Client: A phenylalanine on one of the target's helices has several binder side chains gathered around it. What am I looking at?

Consultant: A hydrophobic patch, flanked by polar and charged residues, on a four helix bundle protein from Candidatus Kerfeldbacteria. Every structure and outcome we discuss is a computed prediction, with no lab measurement behind it.

Client: The target sequence is: MKEFKNYKDLDIWKKSFAFGLMIFDLCKKIPDNSVNRVLINQIIRSVTSIAGNIAEGSGASTKKDFINYLNNARKSAIETDNWRVFIFKTNQIASSSKEMLKAKSEEIIRILTTIIKNSKK

The starting 94-residue minibinder is: SLRELLKRFKEMDPKKSARENLRELKEIAEEIKEKVKGKNEEKKDAIELLIKVMRSELKSGGDEEELEKRVRNLARFLRGLVEEIFEEEEEEEE

Predicted complex (target, then binder):
């Protein structure tokens, strides 16, 4: 495993943080109602956990712990994708925004899956 | 200043409960929000969303260990927002 000097230099961390900002922008654009407040709480918790778990993993002392943290990051990314779908189905979102967020969400999951797979080799 | 807030931005205090750490984190987030109000509206809005989530977490019950993990994740995300604000201000001054 390569030496990490700072988790903020990791490409997957940067992508996950940027994705979080995109989700924050999405949350700002939907109406403030009781259903959306629930969805916003859930998606903000899950999207911030992606970058958070990657940061924890970068400090792991064993490969087993690193893989476990990255698995948790991927679980959080899948959960974020689930809440994204709920927001899209219950709100009016521009088609271009839907395609961009969907693509970014899938990209994060693919990268994490690849990192985990390569770390098991 | 934001630089001074970054210096105060501590990792979780292990001598305090997760709820105490969360309250302190929310207070820091409120201070940062007020400092960027009218200057960086995108980051102000993002911080406000984090504060709403923090408030919700304070109201909910739950396992202390799970709350600690969520607090750490929220704190790191807030730090990232602050560092971006700082970087944007430096670019504008140049």
């Amino acid at each position: 495993m390569k030496e990490f000097k700072n988790y903020k230099d990791l490409d997957i961390w940067k992508k996950s943080f940027a994705f979080g900002l995109m989700i924050f922008d999405l949350c700002k654009k939907i109406p403030d109602n009781s259903v959306n407040r629930v969805l916003i709480n859930q998606i903000i918790r899950s999207v911030t956990s992606i970058a958070g778990n990657i940061a924890e993993g970068s400090g792991a002392s064993t490969k087993k712990d690193f893989i476990n943290y990255l698995n948790n990051a991927r679980k959080s990314a899948i959960e974020t994708d689930n809440w994204r779908v709920f927001i899209f189905k219950t709100n009016q979102i521009a088609s271009s925004s839907k395609e961009m967020l969907k693509a970014k969400s899938e990209e994060i999951i693919r990268i994490l899956t690849t990192i985990i797979k390569n770390s098991k080799k | 200043s934001l630089r001074e807030l970054l210096k105060r931005f501590k990792e979780m205090d292990p001598k305090k409960s997760a709820r105490e750490n969360l309250r302190e984190l929310k207070e820091i987030a409120e201070e940062i929000k007020e400092k960027v109000k009218g200057k960086n509206e995108e980051k102000k809005d993002a911080i406000e969303l984090l504060i709403k989530v923090m408030r919700s977490e304070l109201k909910s019950g739950g396992d202390e260990e799970e709350l600690e993990k969520r607090v750490r994740n929220l704190a790191r995300f807030l730090r990232g927002l602050v560092e971006e604000i700082f970087e944007e201000e430096e670019e504008e001054e140049e």

How do they meet?

Consultant: Through the binder's third and fourth helices. Its A46, L49, L50 and F77 surround that phenylalanine, the target's F24. Toward the edges, its D45, E57 and E83 form salt bridges with the target's K28, R45 and K8, respectively.

Client: Should K39→I go into an affinity-maturation round?

Consultant: It's optional; predicted binding is about unchanged. Position 39 lies in a binder loop, where neither lysine nor isoleucine keeps steady contact with the target. The starting design stays.

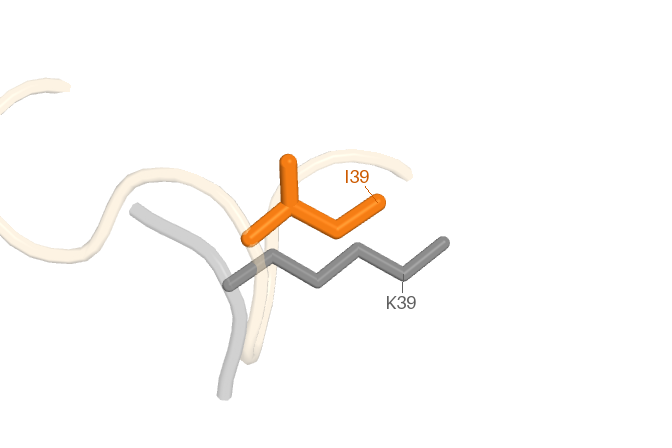
K39→I has no target residue near enough to draw; close-ups show the old side chain in gray, the new one in orange and target residues in blue. Dashes in these pictures mark polar contacts in a single prediction; the text counts only contacts that most of the models share.

Client: Pick the word for binding with L50→A and F77→M: stronger or weaker?

Consultant: Weaker, by a wide predicted margin. On helix 3, L50 rests against the target's F24, which alanine hardly reaches. On helix 4, F77 covers the target's F17, G20, L21, F24 and T48; methionine keeps these except L21. The binder's E57 also loses its salt bridge. Both mutations probably thin the hydrophobic core, though their effects can't be separated.

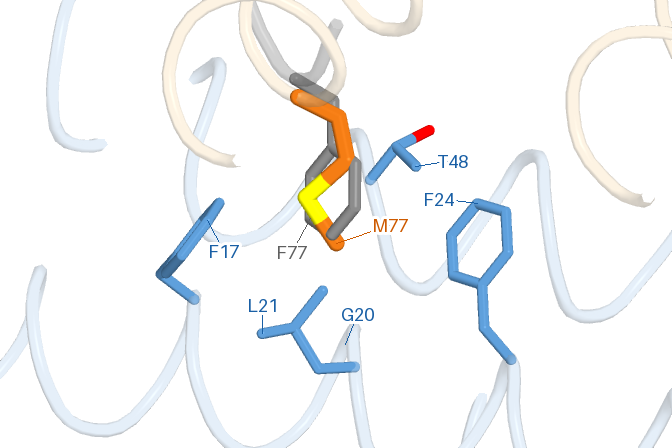
F77→M with the target's F17, G20, L21, F24 and T48.

Client: Tell me whether L49→W with L74→V affects binding.

Consultant: It seems to: modelled binding weakens sharply. The binder's L49 lies against the target's F24, whereas tryptophan leaves it for C27, I40 and I44. At binder position 74, both side chains only graze the target's T48. Giving up F24 may outweigh the new contacts, but valine could contribute too.

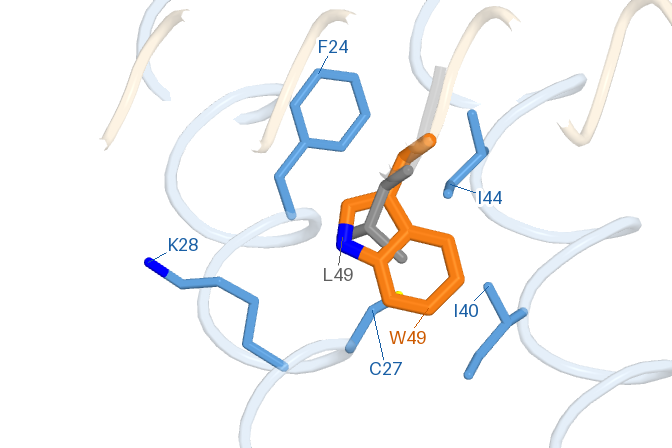
L49→W with the target's F24, C27, K28, I40 and I44.

Client: I'm deciding whether to order L49→D with L50→Y. Better or worse than the best design so far?

Consultant: Far worse in the prediction. Both leucines touch the target's F24, and without them no reliable binding arrangement emerges, so I can't describe new contacts. Burying aspartate's charge in a greasy patch is usually costly, and tyrosine may crowd it.

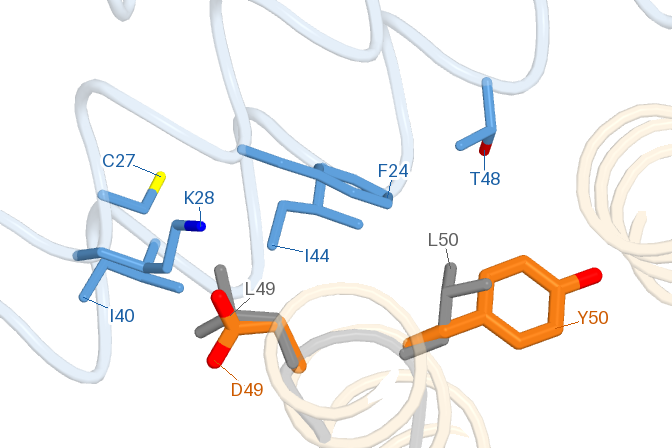
L49→D and L50→Y with the target's F24, C27, K28, I40, I44 and T48.

Client: Is L50→M with F77→W harmful or helpful to the complex?

Consultant: Predicted to be very harmful. Methionine still meets the target's F24, and tryptophan keeps the contacts of F77 apart from the target's L21. That small change hardly explains so large a drop. Methionine at 77 also misses L21, so shape may matter beyond hydrophobicity, but both designs alter position 50 as well.

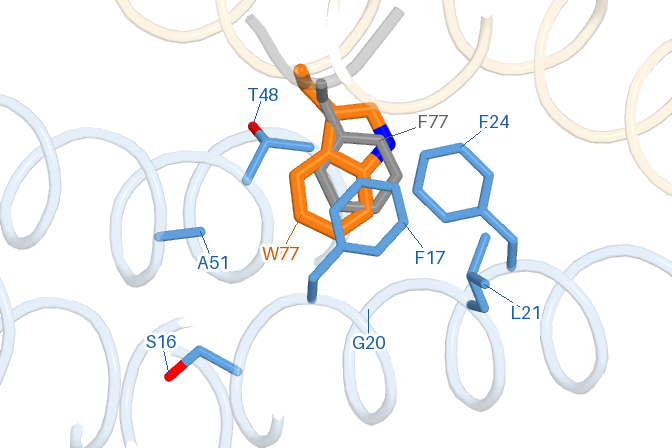
F77→W with the target's F17, G20, L21, F24 and T48 among the residues shown.

Client: Does S56→D bind less well than the best design so far?

Consultant: No, it's predicted to bind better. Serine on helix 3 hydrogen-bonds to the target's N41; aspartate keeps that bond and also packs against N41. The binder's L49 picks up the target's I44 too. A negative charge plausibly suits this spot, with the target's R37 nearby. We carry D56 forward.

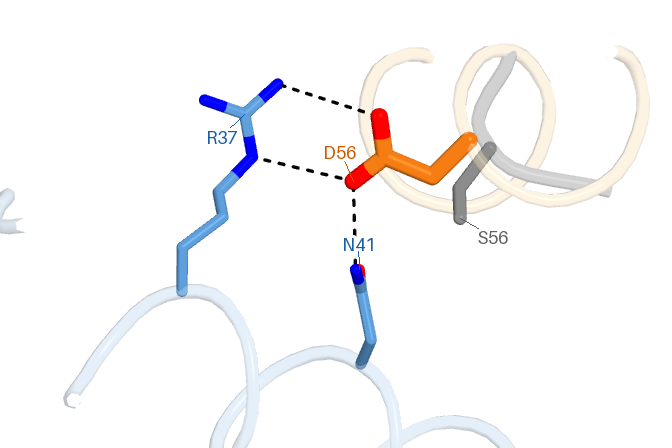
S56→D with the target's R37 and N41.

Client: Does N73→H belong in affinity maturation?

Consultant: Yes, it's expected to boost binding. Asparagine on helix 4 touches and hydrogen-bonds to the target's S49. Histidine does the same, adds a hydrogen bond to the target's E56 and lies against its G52. Glycine has no side chain, so it probably leaves room for the flat, polar ring. H73 joins D56 in the best design so far.

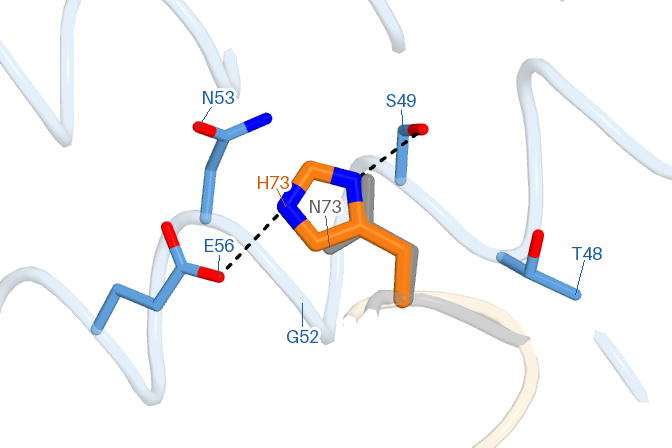
N73→H with the target's T48, S49, G52, N53 and E56.

Client: L74→Y together with R76→I: stronger or weaker?

Consultant: Stronger, as modelled. The binder's L74 brushes the target's T48, and tyrosine brushes R45 as well. Isoleucine at 76 keeps arginine's contacts with the target's Y7 and A55 and adds G52. A compact, nonpolar side chain may fit that surface better, but the credit belongs to the pair. Both mutations are kept.

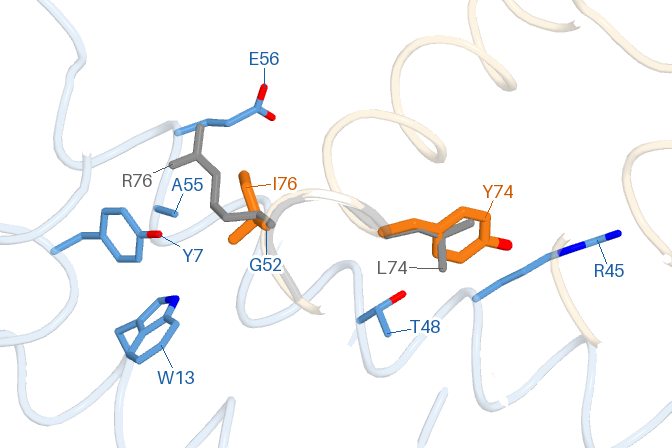
R76→I and L74→Y with the target's Y7, W13, R45, T48, G52, A55 and E56.

Client: Do V53→Y and H73→L together affect binding?

Consultant: They appear to: predicted binding falls steeply. The binder's V53 sits against the target's I44, and H73 bonds to the target's S49 and E56. The mutant has no trustworthy placement. Leucine can't make those hydrogen bonds, and tyrosine may be too bulky for valine's place.

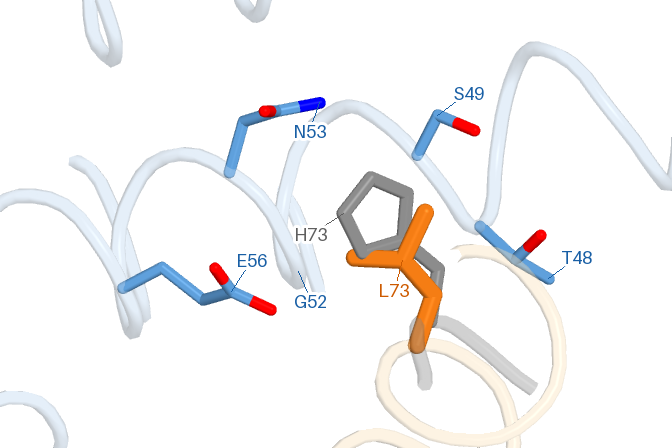
H73→L with the target's T48, S49, G52, N53 and E56.

Client: If I order A46→V, should I expect better or worse binding?

Consultant: Neither; it's predicted to be about the same. Alanine on helix 3 touches the target's F24, and valine reaches L21 too. Meanwhile the binder's L49 loses the target's I44, so gain and loss may cancel. Alanine stays.

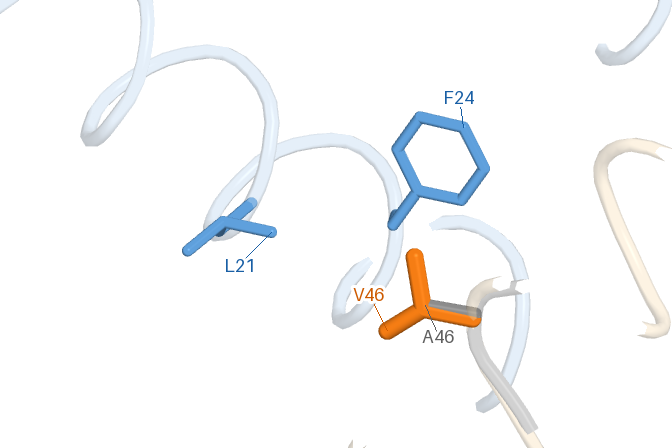
A46→V with the target's L21 and F24.

Client: Would F9→I with E57→D harm or help?

Consultant: It's predicted to help. Position 9, on binder helix 1, has no lasting target contact with either residue. At 57, on helix 3, aspartate keeps glutamate's salt bridge to the target's R45. The contacts don't explain the gain, and neither mutation is tested alone. Both enter the best design so far.

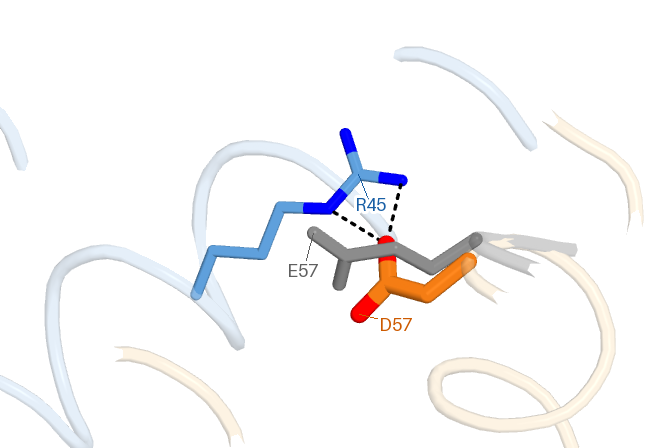
E57→D with the target's R45.

Client: On that updated background, does A46→V bind less well?

Consultant: No, about as well, by prediction. Valine again adds the target's L21 to F24, while the binder's L49 loses I44 and its F77 loses G20. The extra bulk seems only to redistribute the packing, so we keep alanine.

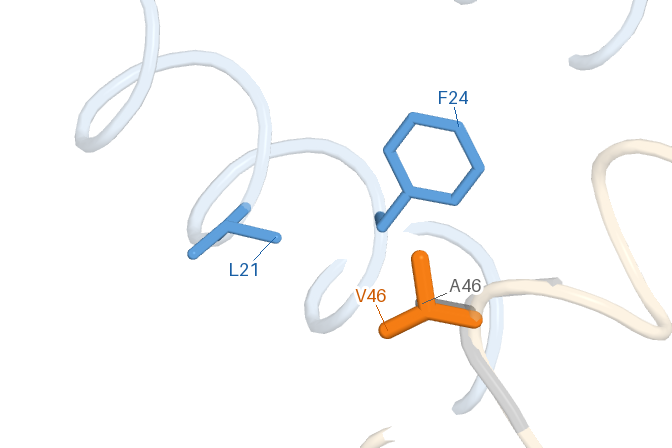
A46→V on the updated binder, with the target's L21 and F24.

Client: Should I take V53→A with H73→S into maturation?

Consultant: No, the pair is predicted to undermine binding. Valine here touches the target's N41 and I44, while alanine keeps only I44. Serine loses histidine's hydrogen bonds and just skims the target's T48, S49 and G52. The binder's D56 also loses a salt bridge it now makes with the target's R37. Both replacements may simply be too short.

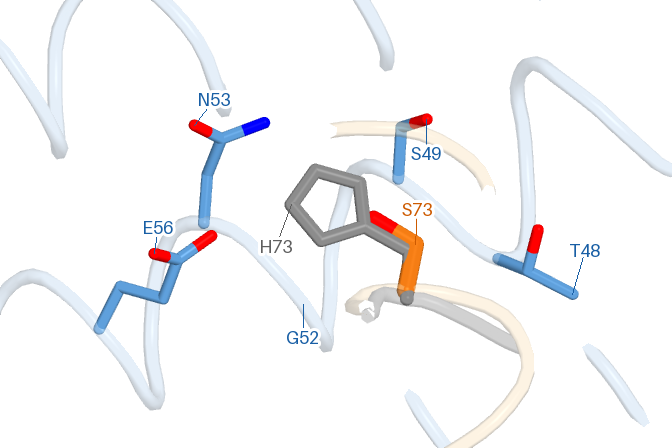
H73→S with the target's T48, S49, G52, N53 and E56.

Client: Which word fits R79→M, stronger or weaker?

Consultant: Neither; computed binding is about equal. The binder's R79, on helix 4, sits near the target's K8, positive beside positive. Methionine removes that pairing and lightly touches the target's Y7. The repulsion apparently costs little, and arginine stays.

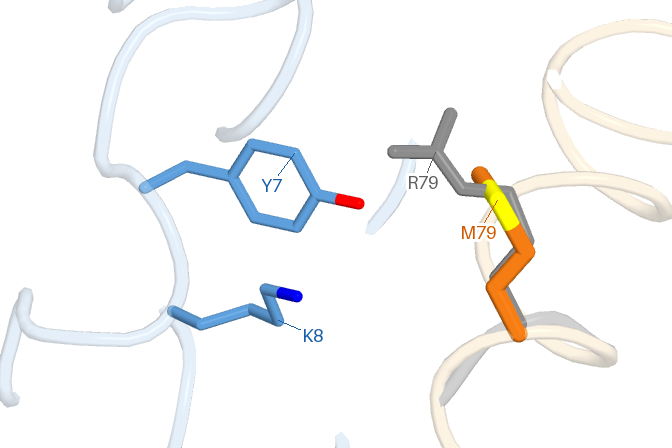
R79→M with the target's Y7 and K8.

Client: Does R55→E with H73→G make a difference?

Consultant: It seems to: predicted binding weakens. On helix 3, R55 lies near the target's similarly charged R37, but glutamate gains no steady contact in its place. Glycine gives up histidine's bonds to the target's S49 and E56, barely meeting T48 and G52, and it tends to destabilize helices. I suspect position 73, though this pair can't establish that.

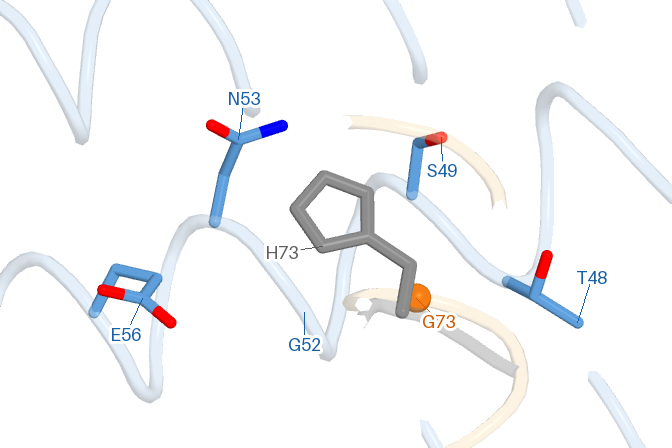
H73→G with the target's T48, S49, G52, N53 and E56.

Client: I'm considering ordering R79→W. Better or worse than the best design so far?

Consultant: Neither, according to the prediction. Tryptophan trades the like-charge pairing with the target's K8 for packing on its F4, while the binder's I76 loses the target's G52. Together with the methionine result, this suggests a tolerant edge position. We keep arginine.

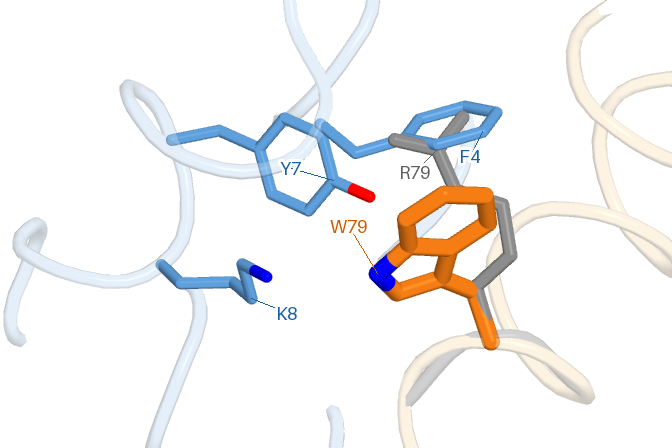
R79→W with the target's F4, Y7 and K8.

Client: And V53→W with H73→Y, harmful or helpful?

Consultant: Severely harmful, as modelled. Valine's packing on the target's N41 and I44 and histidine's bonds to its S49 and E56 give way to a complex with no dependable pose. Both designs with an aromatic at 53 behave this way, which suggests crowding, but both also replace H73.

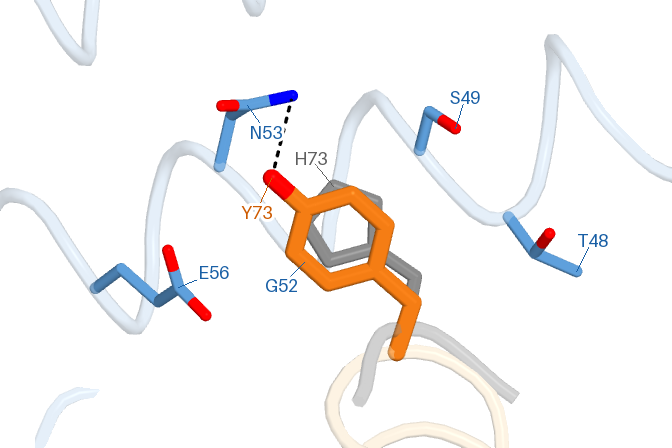
H73→Y with the target's T48, S49, G52, N53 and E56.

Client: So which design is best overall?

Consultant: The one carrying F9→I, S56→D, E57→D, N73→H, L74→Y and R76→I. It's predicted to bind far better than the start, with a confidently modelled interface.

Its sequence is: SLRELLKRIKEMDPKKSARENLRELKEIAEEIKEKVKGKNEEKKDAIELLIKVMRDDLKSGGDEEELEKRVRHYAIFLRGLVEEIFEEEEEEEE

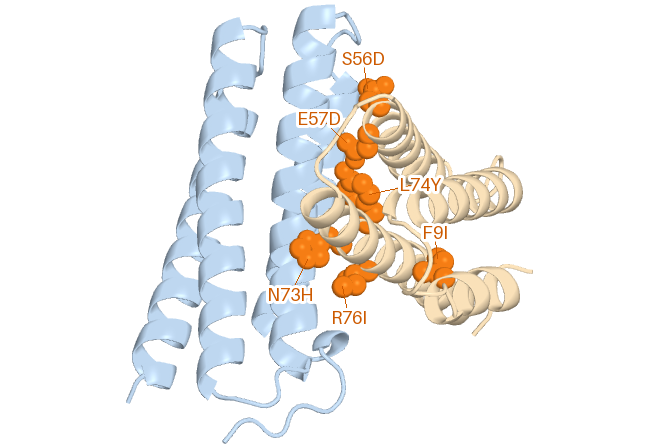
The whole final complex, with the target in pale blue, the binder in pale orange and side chains that differ from the start as orange spheres.

Client: What does this target want from a binder?

Consultant: The predictions favor a closely fitted hydrophobic center: leucines at binder positions 49 and 50 against the target's F24, phenylalanine at 77 spanning its F17 to F24 patch and T48, and valine at 53 against its I44. Position 46 takes alanine or valine.

Around that center, they favor aspartate at 56 for the target's N41 and R37, and histidine at 73 for its S49, G52 and E56. Those are the gains traced to single mutations. Tyrosine at 74 with isoleucine at 76 is favored as a pair, as is aspartate at 57, facing the target's R45, with isoleucine at 9. The binder's D45, R72 and E83 retain salt bridges to the target's K28, E56 and K8, though none is tested by mutation.

The mutations at 39 and 79 offer little. The predictions argue against shrinking, enlarging or charging the core at 49, 50, 53 and 77, and against giving up H73, with the caution that all those losses come from paired mutations.